Designing a nanobody against an AadA C-terminal domain-containing protein

A valine on one of the target's helices, ringed by nanobody side chains, was the most distinctive residue of this site. The target was an adenylyltransferase AadA C-terminal domain-containing protein from Actinomycetes, possibly just one domain of it. All structures and binding outcomes described here were predicted by computer, and none was measured in an assay.

Target sequence: MLITMVLMGGSSVFGPAAGEVLEPVPREDLRAALLDGVPGLLGEVETDTRNVLLTFARIWSTLVTGRIWSKDEAASWALARLPVEHRAVLVRARSIYLGLEDERWDDLQDAVWEHVGYVRRQIQAVSGSGVGYSG

Starting nanobody: QVQLVESGGGLVQAGGSLRLSCAASGFTHGIYDSYWYRQAPGKEREWVAAISNSDGETEYADSVKGRFTISRDNAKNTVYLQMNSLKPEDTAVYYCYVVSIKSYWGQGTQVTVSA

The two are predicted to dock like this:
Amino acid sequence: MLITMVLMGGSSVFGPAAGEVLEPVPREDLRAALLDGVPGLLGEVETDTRNVLLTFARIWSTLVTGRIWSKDEAASWALARLPVEHRAVLVRARSIYLGLEDERWDDLQDAVWEHVGYVRRQIQAVSGSGVGYSG
Amino acid sequence: QVQLVESGGGLVQAGGSLRLSCAASGFTHGIYDSYWYRQAPGKEREWVAAISNSDGETEYADSVKGRFTISRDNAKNTVYLQMNSLKPEDTAVYYCYVVSIKSYWGQGTQVTVSA
Repeated sequence: MLITMVLMGGSSVFGPAAGEVLEPVPREDLRAALLDGVPGLLGEVETDTRNVLLTFARIWSTLVTGRIWSKDEAASWALARLPVEHRAVLVRARSIYLGLEDERWDDLQDAVWEHVGYVRRQIQAVSGSGVGYSG
Repeated sequence: QVQLVESGGGLVQAGGSLRLSCAASGFTHGIYDSYWYRQAPGKEREWVAAISNSDGETEYADSVKGRFTISRDNAKNTVYLQMNSLKPEDTAVYYCYVVSIKSYWGQGTQVTVSA
């Protein structure tokens, strides 16, 4: 799955629009690209757990806010919004990403899948307005 | 320097009660969430209960709802699991799991429920 990066830039080199900024990717196109990546992520839950969890956080935060977040920022954003029972695996994913913990998941396999199910439902709920997607 | 000390496990007859404790020390950052997990022989470790330090939100696995209560004593920096109406199926090693800037497991305490 790929998350589409939005190029943000300003240029005053060519003329009157000092600080002119490229528009973000249109919301419909960004939403479609993010949703298209979800099945691939689901296939990697057990083989690339840390990146799957962090990427789900990035998808969810981008869909809600319209901003592109780093993995660390997206994890922090999601942790502030998750029910307590779904936070633990994302804390670990963030801690591993930051180099604070060693990678392991054999102690939390069921919790990982419960978390993914929850976030997937949140992604579906946020993307349901006018898209016509069901999954 | 960070320590989680679990206590309160043991052998109890079905229908009985136990109270587990997880005393936290050595943390330089606040504890945000505390959890109890359990692992029976030959099974995956499973979540039992959670409590959020920020708003007091609690949640329980369906298998223990109405029988178990998670609570926290902020003055003692200790998390409890009150286990009532225990069943043989509750037999497991119970683990405290604490979230701060990173996550920590306790060493586990054995709970054995005899028929």

Residues are numbered sequentially along each chain, with no antibody numbering scheme. The valine was the target's V84, and the binder's D33 and Y35 in CDR1 and A50, S52 and E57 in CDR2 all rested against it. Beside it, the target's R87 formed salt bridges with the binder's D33 and E57, while the target's E85 lay against the binder's W47 and E59.

The binder's CDR3 reached along the target's A88, V91 and S95 to a loop bearing L100 and E101. From the framework, Y37 and W105 met the target's L108, and W105 also hydrogen-bonded to its D107. A script chose the mutations, all in the binder, and each variant was built on and compared with the current lead, initially the starting nanobody.

1. Y35M/A50M/S52Q was predicted to destabilize the complex. All three original residues had touched the target's V84, and Y35 had also covered A88 and hydrogen-bonded to the V84 backbone. Methionine could not make that bond, and the longer side chains at 50 and 52 may have crowded the valine. No reliable pose emerged, and the blame could not be divided among the mutations.

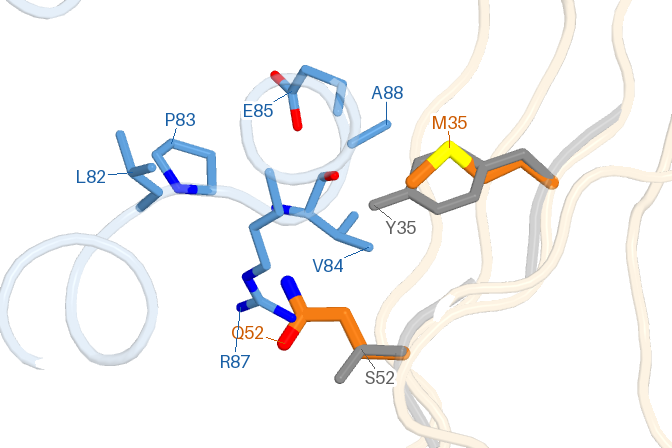
Y35M and S52Q near the target's V84, E85, R87 and A88, with old side chains in gray, new ones in orange and target residues in blue. The close-ups each come from a single predicted structure, whose polar contacts are dashed; the discussion ignores those that don't recur across predictions.

2. S52T, in CDR2, was expected to hurt. The serine had sat against the target's V84, and with threonine the binder had no dependable placement. Threonine keeps the hydroxyl and adds only a methyl group, so the result suggested little room for a branch so close to the backbone.

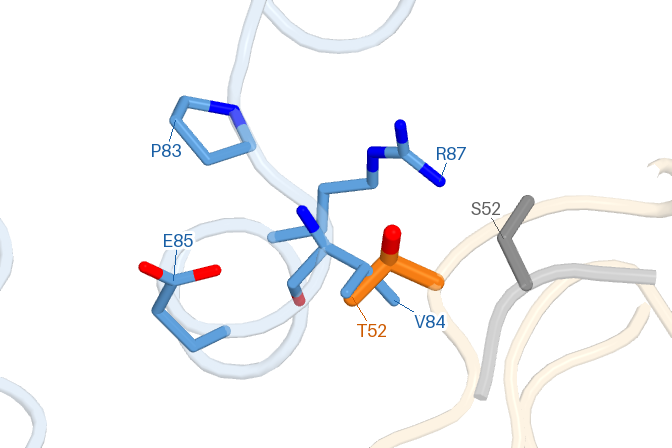
S52T beside the target's P83, V84, E85 and R87.

3. With S103R, in CDR3, the modelled interface deteriorated. The serine had hydrogen-bonded to the target's E101 through both backbone and side chain. An arginine might in principle have paired with that glutamate, but no convincing pose was found. Its bulk, or repulsion from the target's nearby R92, may have outweighed any attraction.

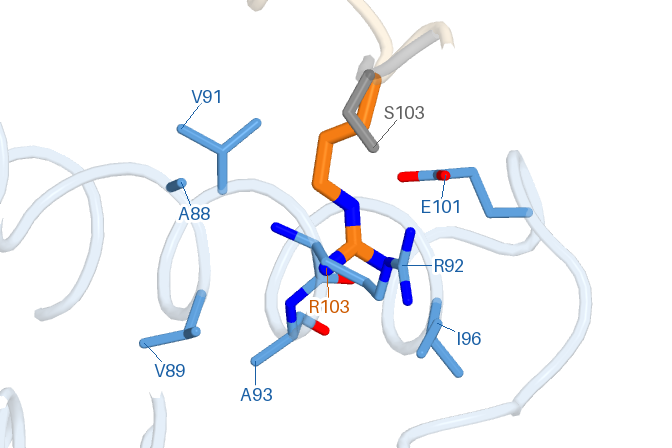
S103R among the target's V91, R92, I96 and E101.

4. S54R was predicted to be advantageous, and it became the current lead. This CDR2 serine had made no consistent contact, whereas the arginine came close to the target's R87, a like charge that would not explain a gain. Elsewhere, the binder's E57 acquired a hydrogen bond to the backbone of the target's V84. The benefit may therefore have been indirect, through a small adjustment of CDR2.

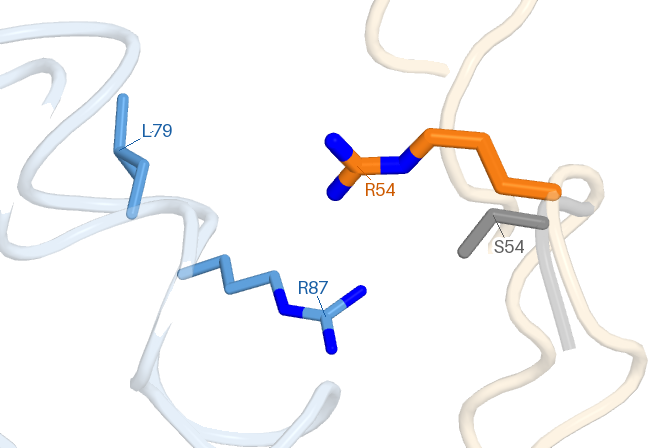
S54R with the target's L79 and R87.

5. S100N/I101Y/S103G, all in CDR3, was predicted to stabilize the complex greatly and was carried forward. In the preceding lead, I101 had only brushed the target's V91, S95 and L100, but the tyrosine settled against L100, a natural hydrophobic partner for its ring. Position 100 grazed V91 both before and after, and glycine at 103 gave up the serine's hydrogen bonds to E101. The binder's Y97 gained a hydrogen bond to the target's R92, while its K102 stopped leaning on L100. The loop seemed to have found a better fit, though no single mutation could be credited.

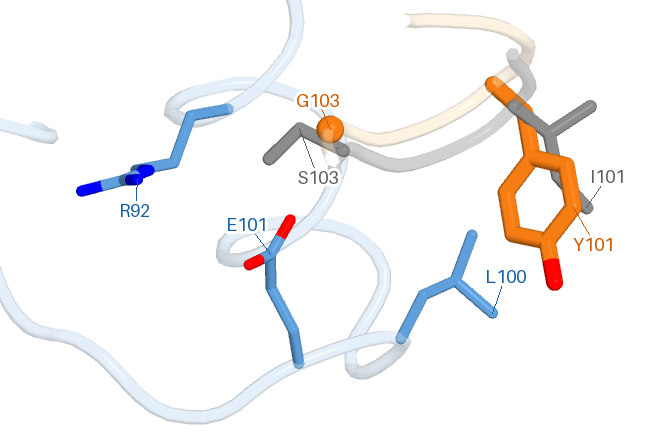
I101Y and S103G with the target's R92, L100 and E101.

6. Y35Q, in CDR1, was predicted to be severely damaging. The tyrosine had lain across the target's V84 and A88 while hydrogen-bonding to the V84 backbone. Glutamine can donate a hydrogen bond too, but it is shorter, more flexible and a poor cover for nonpolar residues. The model could no longer place the binder with confidence.

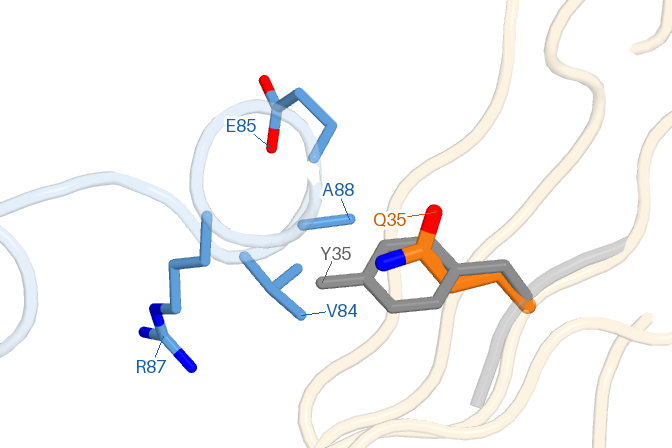
Y35Q next to the target's V84, E85, R87 and A88.

7. Y101K was expected to hurt badly. It removed the CDR3 ring that had rested on the target's L100, and it left the pose uncertain. A slender, charged lysine was probably a poor partner for leucine, and it also put another positive charge next to the binder's own K102.

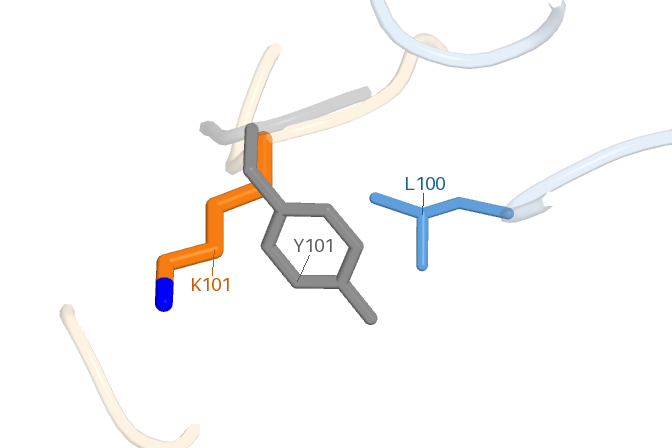
Y101K beside the target's L100.

8. The modelled interface deteriorated sharply with S52W. In the current lead, this serine both touched the target's V84 and hydrogen-bonded to R87. Tryptophan removed the hydroxyl, introduced a large double ring and yielded no trustworthy pose. Taken with the threonine result, this pointed to a tight space suited to a very small residue.

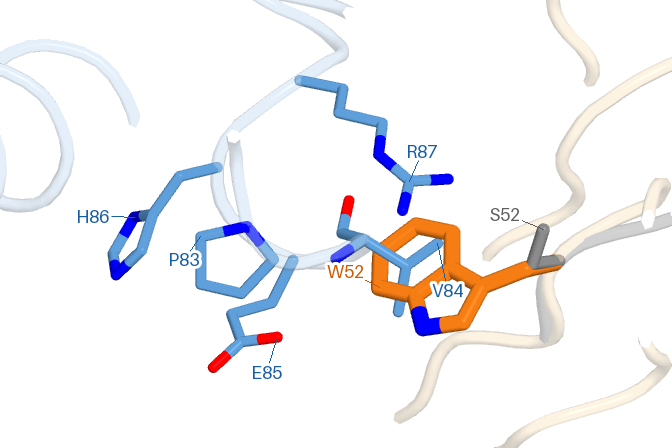
S52W near the target's P83, V84, H86 and R87.

9. D33G/I51L/R54V was predicted to destabilize the complex substantially, and no settled pose remained. The binder's D33 had contacted the target's V84 and formed a salt bridge with R87, neither of which a glycine could do with no side chain. I51 had only skimmed V84, and R54 had been near R87. Losing the aspartate was a plausible cause, but the variant also removed the arginine that had been predicted to help earlier.

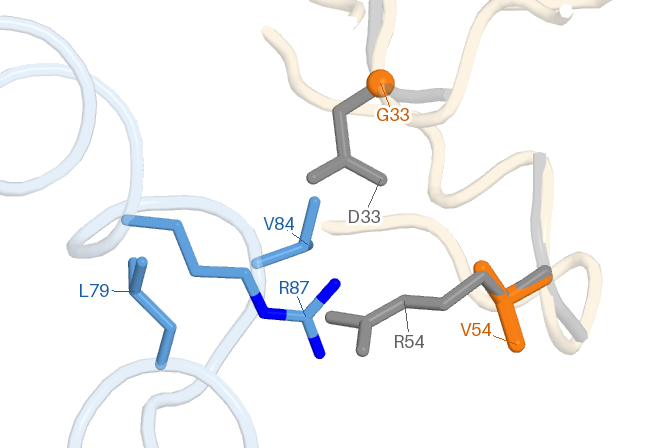
R54V and D33G with the target's L79, V84 and R87.

10. Y35H was expected to do serious harm. Histidine offered both a ring and a hydrogen-bond donor, yet no secure placement was found. Being smaller and more polar than tyrosine, it probably could not cover the target's V84 and A88 and still reach the V84 backbone.

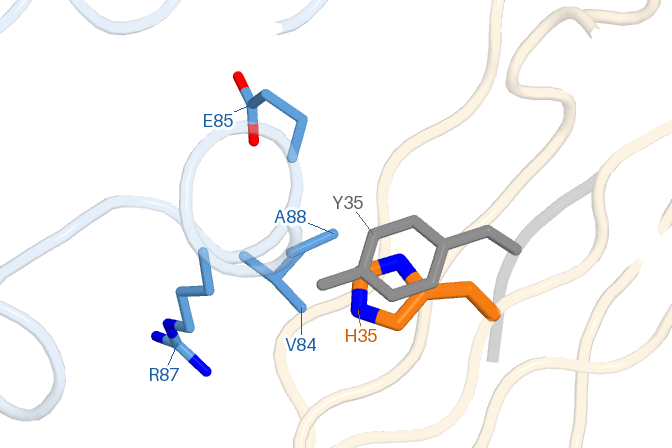
Y35H alongside the target's V84, E85, R87 and A88.

11. Under Y35L/Y97F/V99M, the modelled interface deteriorated markedly. The mutations removed the hydroxyl with which Y35 could bond to the target's V84 backbone and the one with which Y97, lying on A88, could bond to R92. They also lengthened the CDR3 residue that touched V91. No reliable pose resulted, which suggested that hydrophobic side chains alone were insufficient, although the individual effects could not be separated.

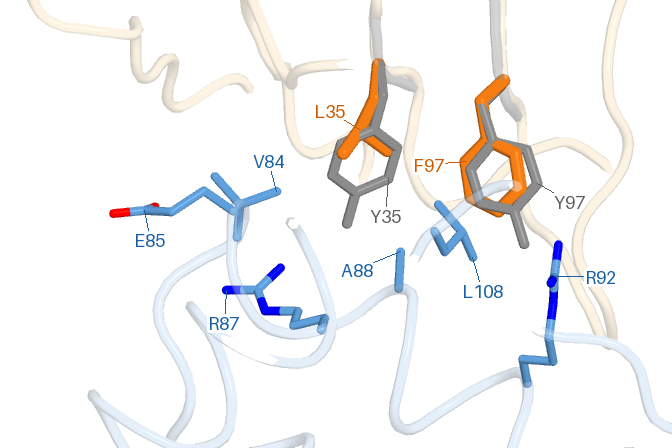
Y35L and Y97F with the target's V84, A88, R92 and L108.

12. Y35F was predicted to be highly damaging. Phenylalanine kept a ring that could cover the target's V84 and A88 and lacked only the hydroxyl, yet the pose became unreliable. This was the clearest sign that the hydrogen bond to the V84 backbone mattered. Since glutamine and histidine had not sufficed either, the position appeared to need tyrosine's particular combination of ring, reach and donor.

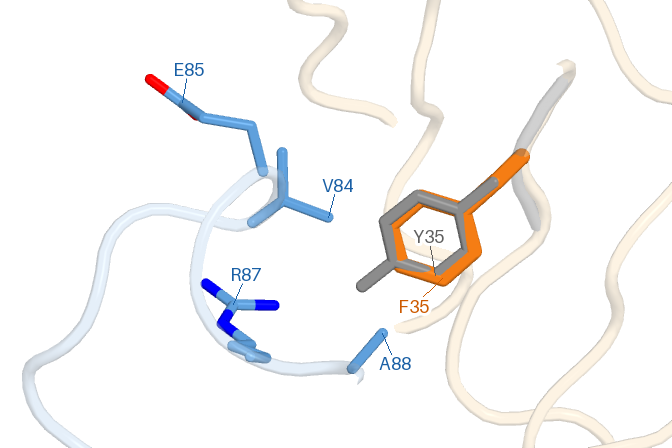
Y35F facing the target's V84, E85, R87 and A88.

13. Y35D was predicted to destabilize the complex. The binder adopted a different pose, in which the aspartate formed a salt bridge with the target's R120 in place of the tyrosine's contacts with V84 and A88. That bridge belonged to another, less favorable arrangement, so it was no evidence that an acid suited the original site.

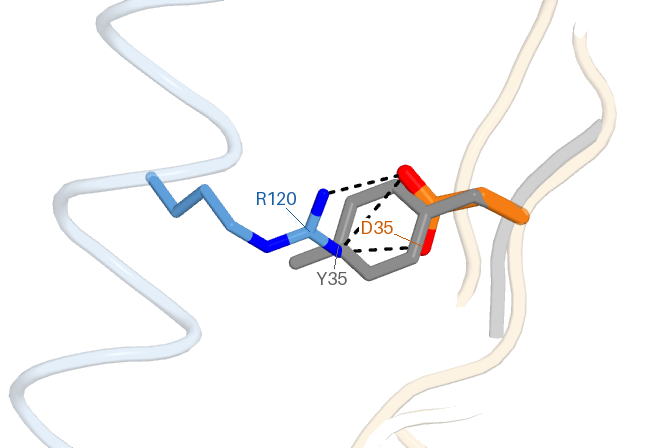
Y35D with the target's R120.

14. With E59K, in CDR2, the modelled interface improved, and the variant became the current lead. The glutamate had pressed against the target's E85, putting negative charges side by side. Lysine kept that contact, formed a salt bridge with E85 and also touched V84. Turning repulsion into attraction was the likely reason, perhaps helped by lysine's hydrocarbon stem lying against the valine.

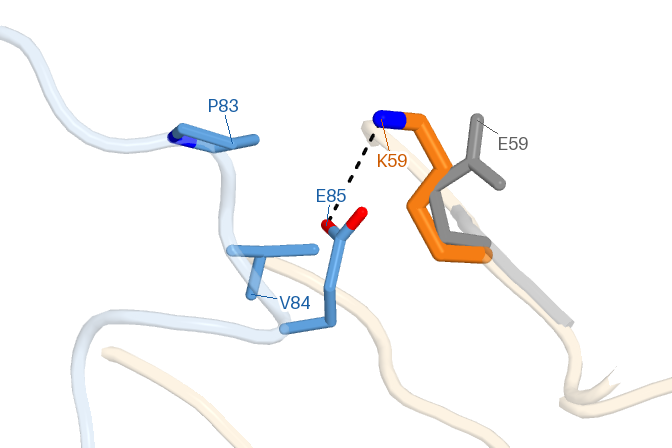
E59K near the target's P83, V84 and E85.

15. D33N/E57L/Y101R was expected to hurt considerably, and it gave no credible pose. It neutralized both acids that had paired with the target's R87, and leucine could not replace the polar group with which E57 could bond to the V84 backbone. It also exchanged the ring on the target's L100 for a charged side chain, as Y101K had. Removing the like-charge approach between E57 and the target's E85 evidently did not compensate, but which loss mattered most remained unknown.

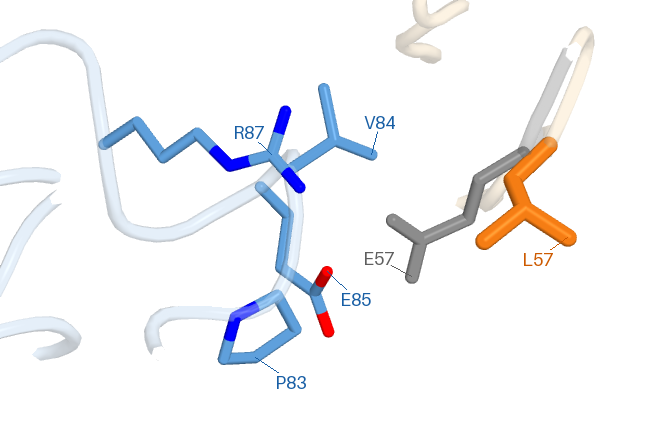
E57L beside the target's P83, V84, E85 and R87.

16. H29T, in CDR1, was predicted to be tolerated, with no real gain or loss. Neither histidine nor threonine made a lasting contact with the target, which fitted a position outside the interface. The current lead kept its histidine.

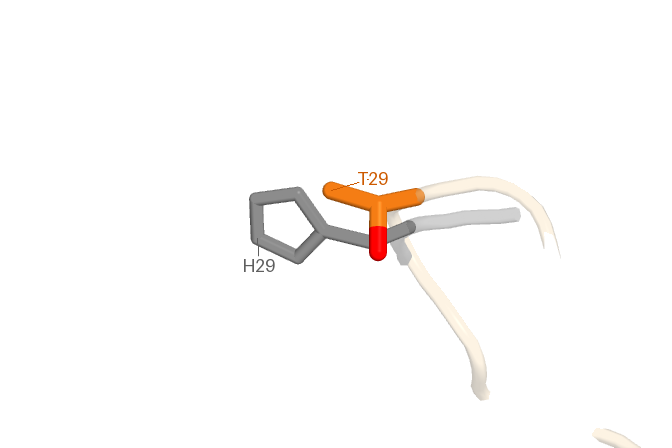
H29T, with no target residue close enough to be drawn.

17. I51L left the modelled interface about as good as before and was not adopted. Both isomers only grazed the target's V84 from CDR2, although the binder's neighboring A50 gained a contact with the target's E85. This suggested that the predicted damage from D33G/I51L/R54V had come from one or both of the other mutations.

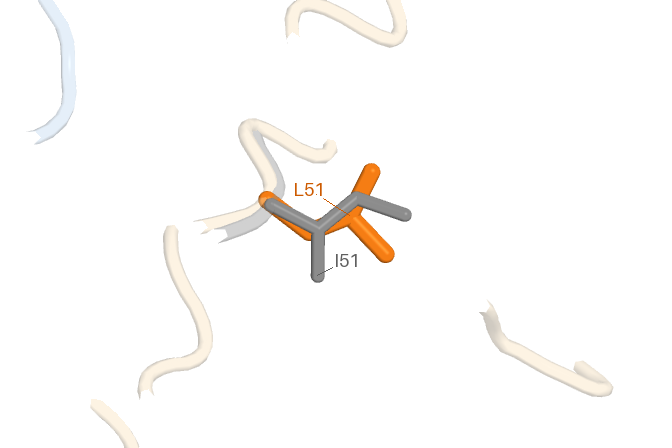
I51L, with no target residue near enough to appear.

18. V99A, in CDR3, was expected neither to help nor to hurt appreciably. The valine had rested on the target's V91, which the shorter alanine scarcely reached. The binder's E57 also lost its contact and backbone hydrogen bond with V84, along with its unfavorable closeness to E85. These changes may have offset one another, or each may have been minor, and the valine was retained.

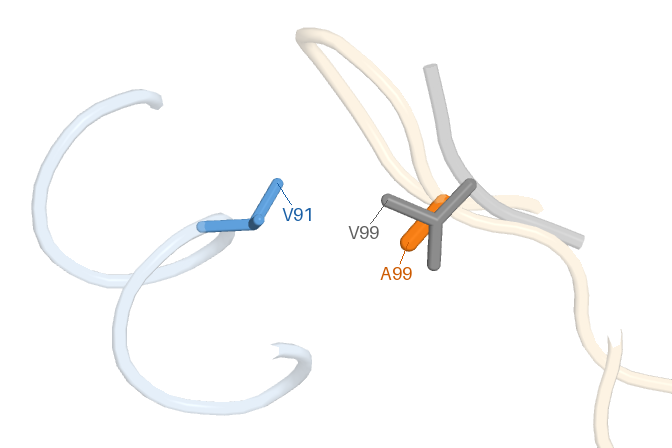
V99A next to the target's V91.

The best design overall was the lead from variant 14, carrying S54R/E59K/S100N/I101Y/S103G. It was predicted to form a far more favorable complex than the starting nanobody, and its interface was modelled with confidence.

Final nanobody: QVQLVESGGGLVQAGGSLRLSCAASGFTHGIYDSYWYRQAPGKEREWVAAISNRDGETKYADSVKGRFTISRDNAKNTVYLQMNSLKPEDTAVYYCYVVNYKGYWGQGTQVTVSA

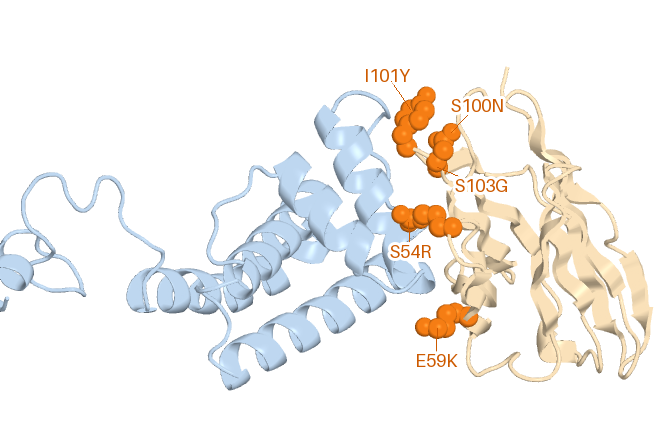
The whole final complex, with the target in pale blue, the binder in pale orange and the side chains that differ from the start as orange spheres.

What the predictions favored was a close fit around the target's V84, with complementary charges on either side. The binder's position 35 needed tyrosine, covering V84 and A88 and bonding to the backbone, and position 52 preferred a small serine. The target's E85 was better met by lysine than by glutamate at 59. Its R87 was paired with acids at 33 and 57, which looked worth keeping, though neither was changed alone. Arginine at 54 was also favored, for reasons the contacts left unclear.

In CDR3, the predictions favored tyrosine at 101 against the target's L100, together with N100 and G103, and with Y97 bonded to the target's R92. The framework's Y37, W47 and W105 supplied contacts that were never varied, while positions 29, 51 and 99 accepted the modest changes tried. The models argued against replacing Y35, enlarging S52, putting a positive charge at 101 or arginine at 103, and facing the target's E85 with an acid at 59.